# Substitutions in a nanobody against an HTH cro/C1-type protein

The target is an HTH cro/C1-type domain-containing protein from Gammaproteobacteria, or possibly one domain of it.

Target sequence: MLNKRFSERLNKELDNIGVPEATAERIEILSKLIKIPKFKAEALLNGITSPDEAVLKTLAQELEVNADWLIGKSDSKSGAH

Starting nanobody: QVQLVESGGGMVQPGGSLRLSCAASGFTFSDHKMSWVRRAPGKGPEWVSVIAALSGFTSYADSVEGRFTISRDNAKNTLYLQMNSLKPEDTALYYCARGVGRNSNYDDGYWGQGTQVTVSS

Predicted starting complex, target first:
């Protein structure tokens, strides 16, 4: 599975802001949070795809984490370098 | 320097309401998610609610959902917690926090001094 680190970090950060764990509900909320279709949100949550640059920027801002950390390119969760 | 100053606490009877405020300064308030966290007597911190910076998404602990409402006024750099249908178990010191979520290490983040809420008959 590609993008496992991204999906693990994404799901953990969604837990941290209180997004429900139930799969259908999480897909719907993520879809609304970042304004993407549900099938794309589902693919991101399951580690099937990686976000494009615009989606990654929105996620990083919304979750308040470093974008490179979120996609697995860095071990530093905070800060923008 | 980050400052968070809570106000609006007090004594209230069960079933009553209070509105807490948190004045924020020293950072760009609108860029950050904000949380309420409470500490009941003899207990550790309990996350109460969060409001996201970008989407305005809100969430609540199960114990307060349906009774409490988090909101923010970015023009006034102020975070709010409207507390309705208060119960004795809501008695706690309520903190405004930045960088703290449901599963965060509560030793981290930026915190105010807290405002006391006491619910007793």

All structures and binding effects here come from computation rather than experiment. Residues are numbered sequentially along each chain, without an antibody numbering scheme.

## The site

The target presents hydrophobic I17, V19, I29 and L33, along with two polar groups of residues: D15 and N16, and Q61, E62 and E64. Most lie in helices, while V19 and E64 lie in loops.

The nanobody engages all three binding loops. In CDR1, H32 and K33 meet target E64. In CDR2, V50 and F57 rest on the hydrophobic patch, L54 and S55 hydrogen-bond to target E62, and S59 to the backbone of target I17. In CDR3, R102, N103 and S104 hydrogen-bond to target N16.

Each candidate is built from and compared with the best design so far, called the reference.

## S55P + F57S + G101I

Together, S55P + F57S + G101I are predicted to be severely damaging, and the starting design remains the reference. The candidate cannot be placed reliably on the target. Proline removes the hydroxyl and backbone NH that binder S55 can offer target E62, and serine lacks the ring that covers the hydrophobic patch. Either loss could matter, as could added bulk at CDR3 position 101.

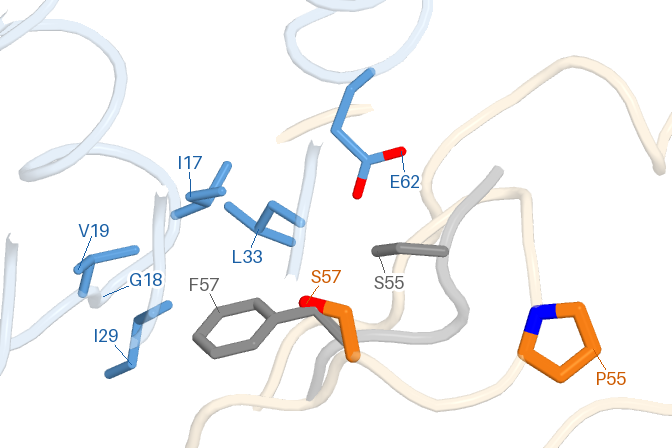
F57S and S55P overlaid on the reference pose near target I17, L33 and E62, with old side chains gray, new ones orange and target residues blue. Only one of the repeated predictions is pictured each time, with dashes for its possible hydrogen bonds; the text counts only contacts that most of the models share.

## N103T

With N103T, computed binding goes up. Asparagine at this CDR3 position holds target N16 only through its backbone. Threonine keeps that bond, adds a side-chain hydrogen bond and packs against the same residue, suggesting that its short branch puts the hydroxyl within reach. This candidate becomes the reference.

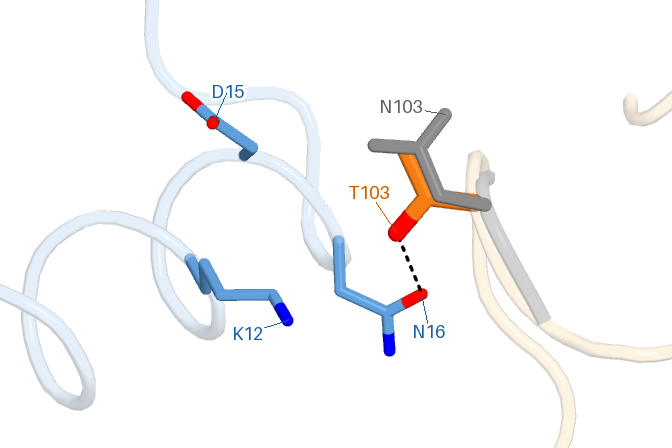
N103T beside target D15 and N16.

## K33H + S59L + R102K

The combination K33H + S59L + R102K is expected to give a much weaker binder and is dropped. No dependable complex emerges. Leucine cannot replace the hydrogen bond from binder S59 to the backbone of target I17, and histidine may fall short of the target L63 backbone that K33 reaches. The individual effects are unresolved.

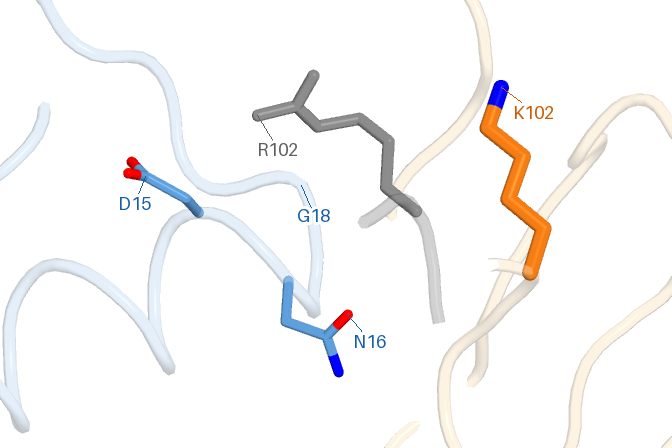
R102K overlaid on the reference pose near target D15, N16 and G18.

## F57Y

F57Y is predicted to be advantageous and joins N103T in the reference. The CDR2 ring still covers target V19, I29 and L33, though no longer I17, and binder L54 gains contact with target T58. Tyrosine may suit a hydrophobic patch with polar surroundings, but binder K33 and R102 also lose interactions, so the contacts do not clearly explain the gain.

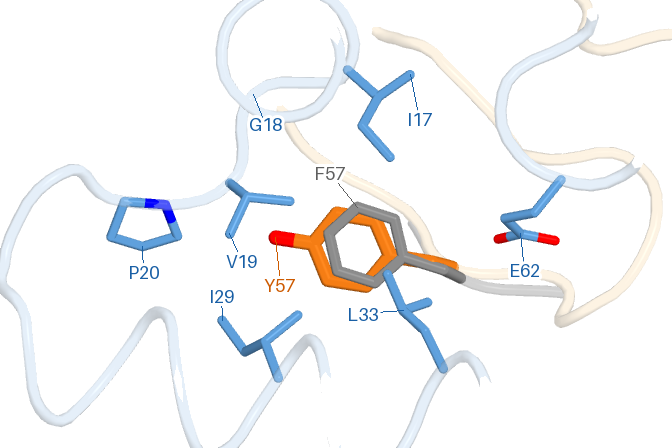
F57Y among target I17, V19, I29 and L33.

## T103P

Computed binding goes down sharply with T103P, so threonine stays. The binder residue loses its packing against target D15 and N16 and its hydrogen bonds to the latter. Its neighbors R102 and S104 lose bonds too. Proline has no backbone NH and restricts the chain, which probably disturbs this whole stretch of CDR3.

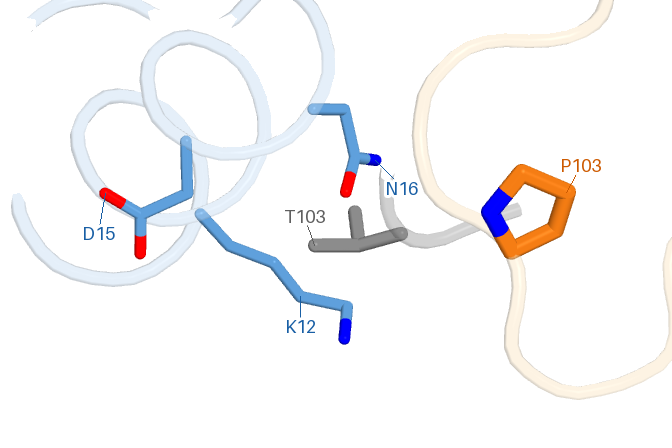
T103P near target D15 and N16.

## K33S + L54H + R102N

K33S + L54H + R102N is predicted to be very harmful and is not kept. In the reference, these binder positions contact target E64, T58 and E62, and D15 and N16, respectively. The candidate alters all three loops and has no trustworthy bound arrangement, leaving the cause uncertain.

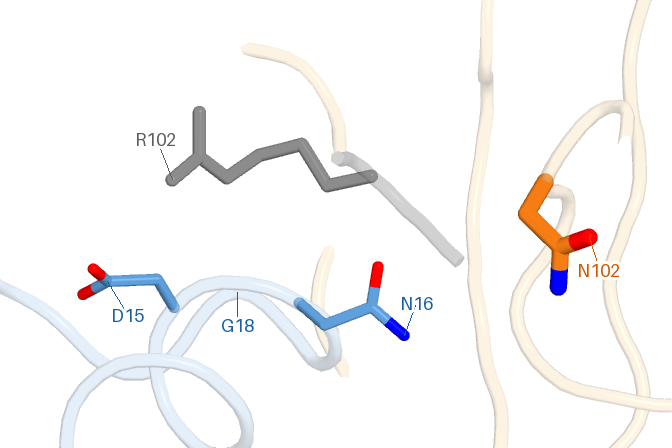
R102N overlaid on the reference pose beside target D15 and N16.

## D31Y

D31Y is predicted to weaken binding, and the reference stands. The CDR1 aspartate only grazes target E64, and tyrosine finds no lasting partner. Binder L54 loses contact with target T58, but nothing at position 31 itself explains the result.

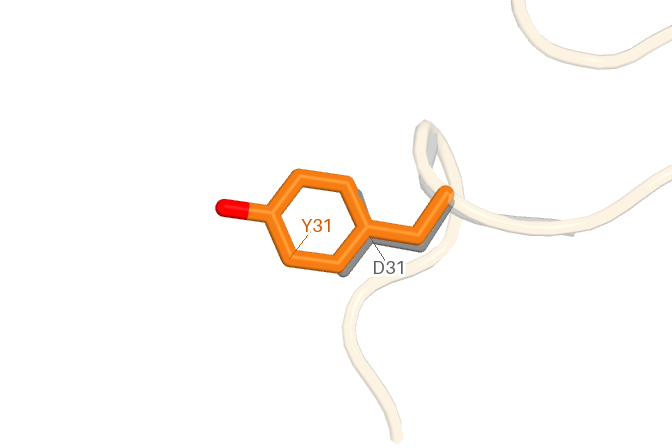
D31Y, with no target residue near enough to draw.

## T103W

The T103W candidate is expected to be a weaker binder and is set aside. Tryptophan retains contact with target D15 and a backbone bond to target N16, but gives up threonine's side-chain bond and packing there. Binder R102 also releases target D15. Gains at binder K33 and L54 apparently do not compensate.

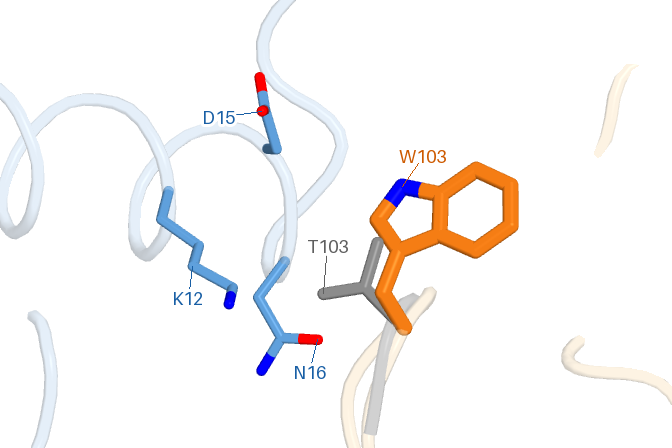
T103W beside target K12, D15 and N16.

## Y57G

Y57G is predicted to weaken binding greatly, so tyrosine is retained. Glycine leaves no side chain to cover target V19, I29 and L33, and the binder's placement becomes uncertain. Because this substitution stands alone, it suggests that the ring is a main anchor.

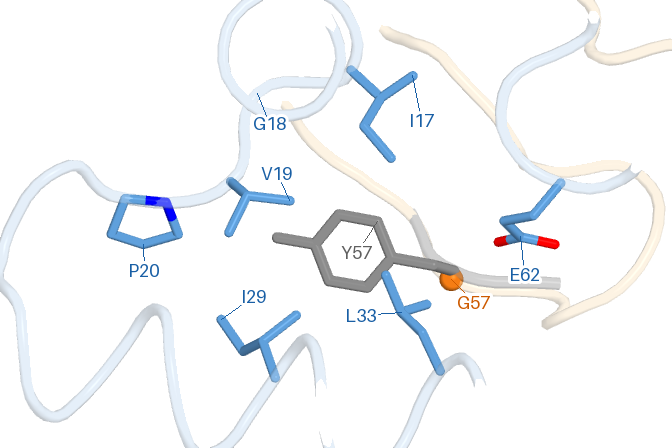
Y57G overlaid on the reference pose near target V19, I29 and L33.

## F29V + A52L + T103N

As a group, F29V + A52L + T103N is predicted to be helpful, and all three enter the reference. In CDR2, A52 scarcely reaches target E62, whereas leucine packs against target I17, L33 and E62. CDR1 position 29 has no persistent target contact either way, and binder N103 keeps only a backbone bond to target N16. Fuller hydrophobic packing by leucine is a plausible reason, although no candidate isolates it.

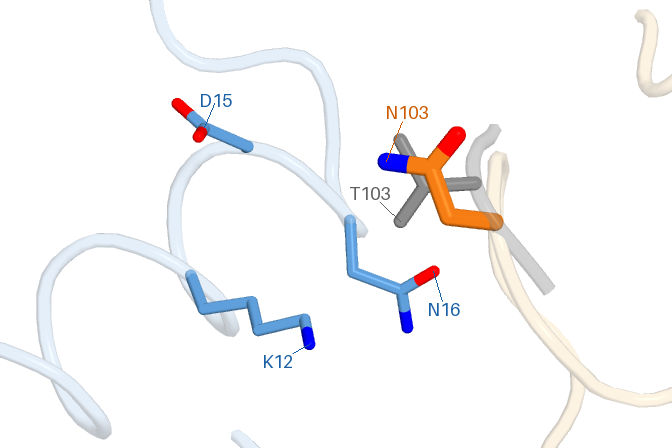
T103N near target D15 and N16.

## V50P + G101N + S104K

With V50P + G101N + S104K, computed binding goes down and the reference is unchanged. Binder P50 largely withdraws from target I17, while N101 gains packing against target N16. Lysine at 104 gives up serine's hydrogen bonds to target N16 and brings positive charge near target K12 and K77. Repulsion and lost contacts may both contribute.

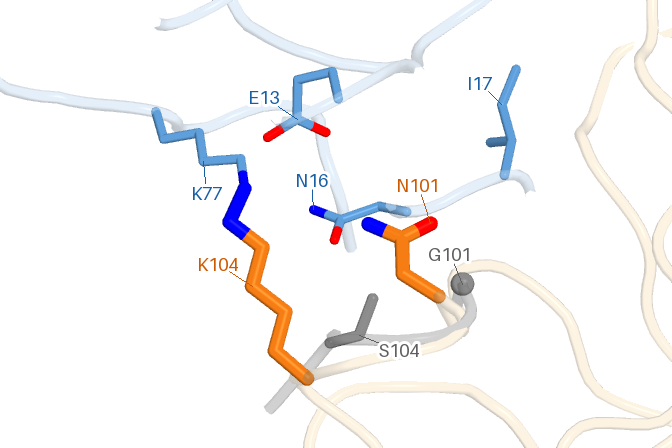
S104K and G101N near target E13, N16 and K77.

## K33R

K33R is predicted to be tolerated, with about the same binding, and lysine stays. Arginine preserves the bond to the target L63 backbone and the contacts with target E64, although binder H32 loses its hold there. Either long, positive side chain seems to suit this acidic edge.

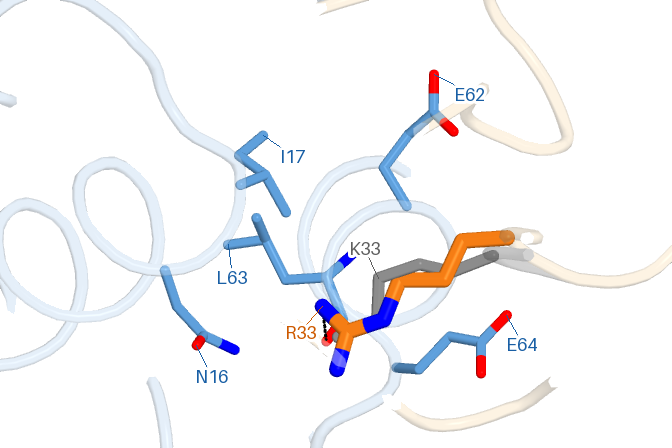
K33R beside target E62, L63 and E64.

## N103T alongside V29 and L52

In this background, N103T is predicted to strengthen binding, and it is carried forward. Threonine trades asparagine's backbone bond to target N16 for a side-chain bond and packing. Binder K33 now reaches target N16, and R102 the backbone of target D15. The repeated benefit suggests that the earlier triple substitution improved despite T103N.

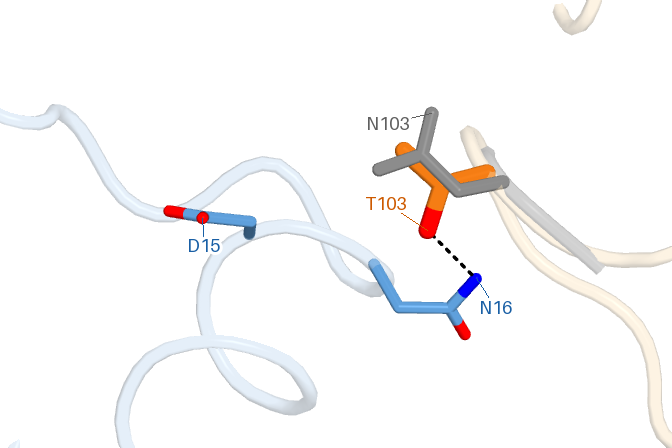
N103T next to target D15 and N16.

## R102H

R102H is predicted to be harmful and is left out. Histidine maintains backbone bonding and packing with target N16 but loses arginine's bond to the target D15 backbone. Binder K33 also lets go of target N16. The shorter, mostly neutral ring may be a poorer match near an acidic residue.

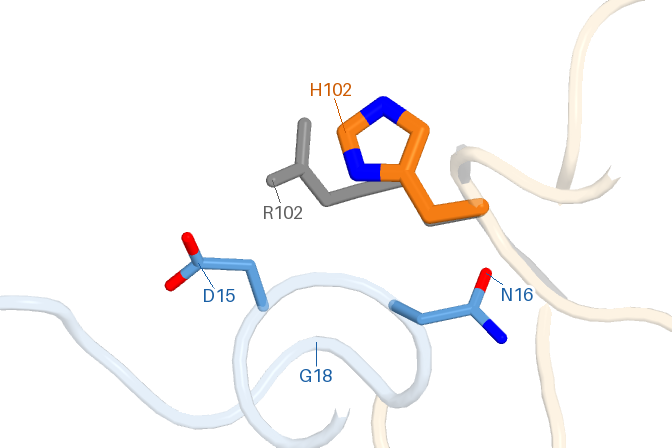
R102H near target D15, N16 and G18.

## A53N + G101Q + R102S

Computed binding goes down steeply for A53N + G101Q + R102S, which is not adopted. Binder N53 gains a backbone bond to target E62, and Q101 packs against target N16. However, S102 no longer reaches target D15, Y57 loses its regained contact with target I17, and K33 and S104 lose bonds to target N16. The new contacts may come at the expense of better ones.

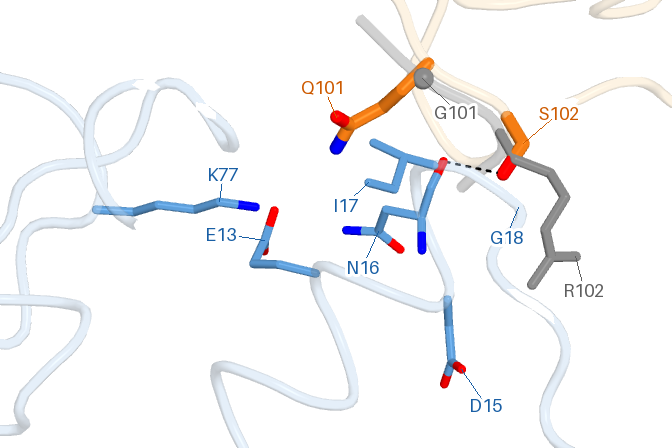
R102S and G101Q around target D15, N16 and I17.

## R102N

On its own, R102N is expected to make a weaker binder, so arginine remains. Asparagine still bonds to the target D15 backbone and packs against target N16. Binder K33 loses its bond to that residue while CDR3 gains backbone bonds, so the contacts do not readily explain the decline. Lost charge or length may.

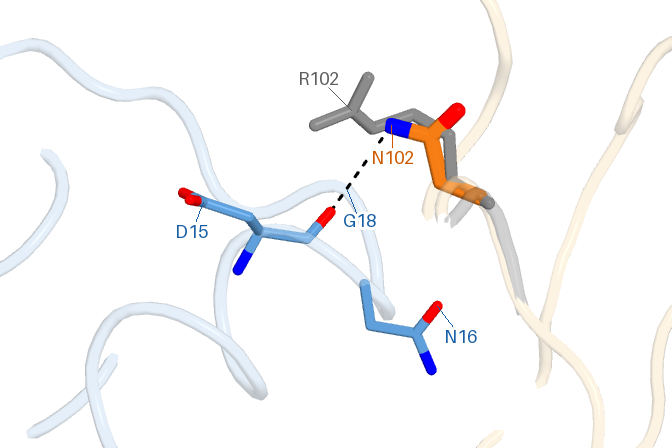
R102N beside target D15, N16 and G18.

## R102K

R102K is predicted to be harmless but no improvement, and the reference holds. Lysine shows the same contact changes as histidine, including the lost bond to target D15. That bond therefore seems less important than the long, positive side chain that lysine and arginine share.

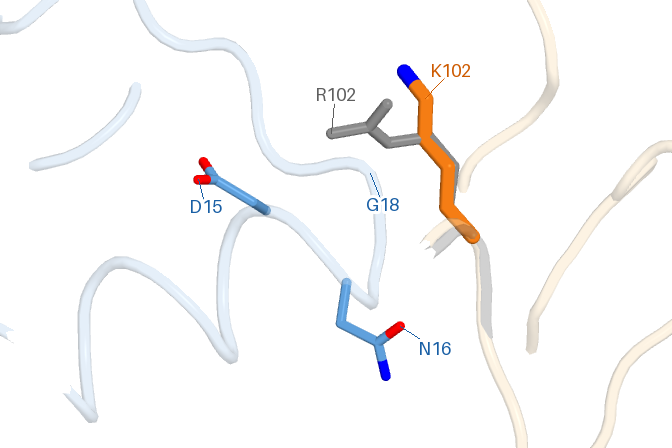
R102K next to target D15, N16 and G18.

## The resulting design: F29V + A52L + F57Y + N103T

The best design carries F29V + A52L + F57Y + N103T and is expected to be a much stronger binder than the start, with a confidently modelled interface.

Final sequence: QVQLVESGGGMVQPGGSLRLSCAASGFTVSDHKMSWVRRAPGKGPEWVSVILALSGYTSYADSVEGRFTISRDNAKNTLYLQMNSLKPEDTALYYCARGVGRTSNYDDGYWGQGTQVTVSS

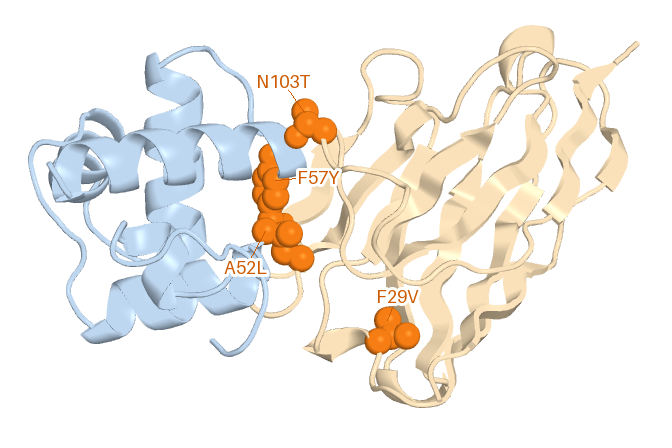
The final complex, with the target pale blue, the binder pale orange and side chains that differ from the start as orange spheres.

## What this target wants from a binder

The predictions favor covering the target's hydrophobic patch with an aromatic ring at binder position 57, preferably tyrosine. V50 and L52 add packing, although the benefit of L52 is not separated from that of V29. Around target N16, they favor small, hydroxyl-bearing threonine at binder position 103 and arginine or lysine at 102. Lysine or arginine also suits position 33, facing target E64. The best design retains H32 against target E64, L54 and S55 against target E62, and the hydrogen-bonding serines at 59 and 104.

The predictions disfavor removing the ring at 57, proline or tryptophan at 103, histidine or asparagine at 102, and tyrosine at 31. Proline at 50 or 55 and positive charge at 104 also look risky, though that evidence comes only from combined substitutions.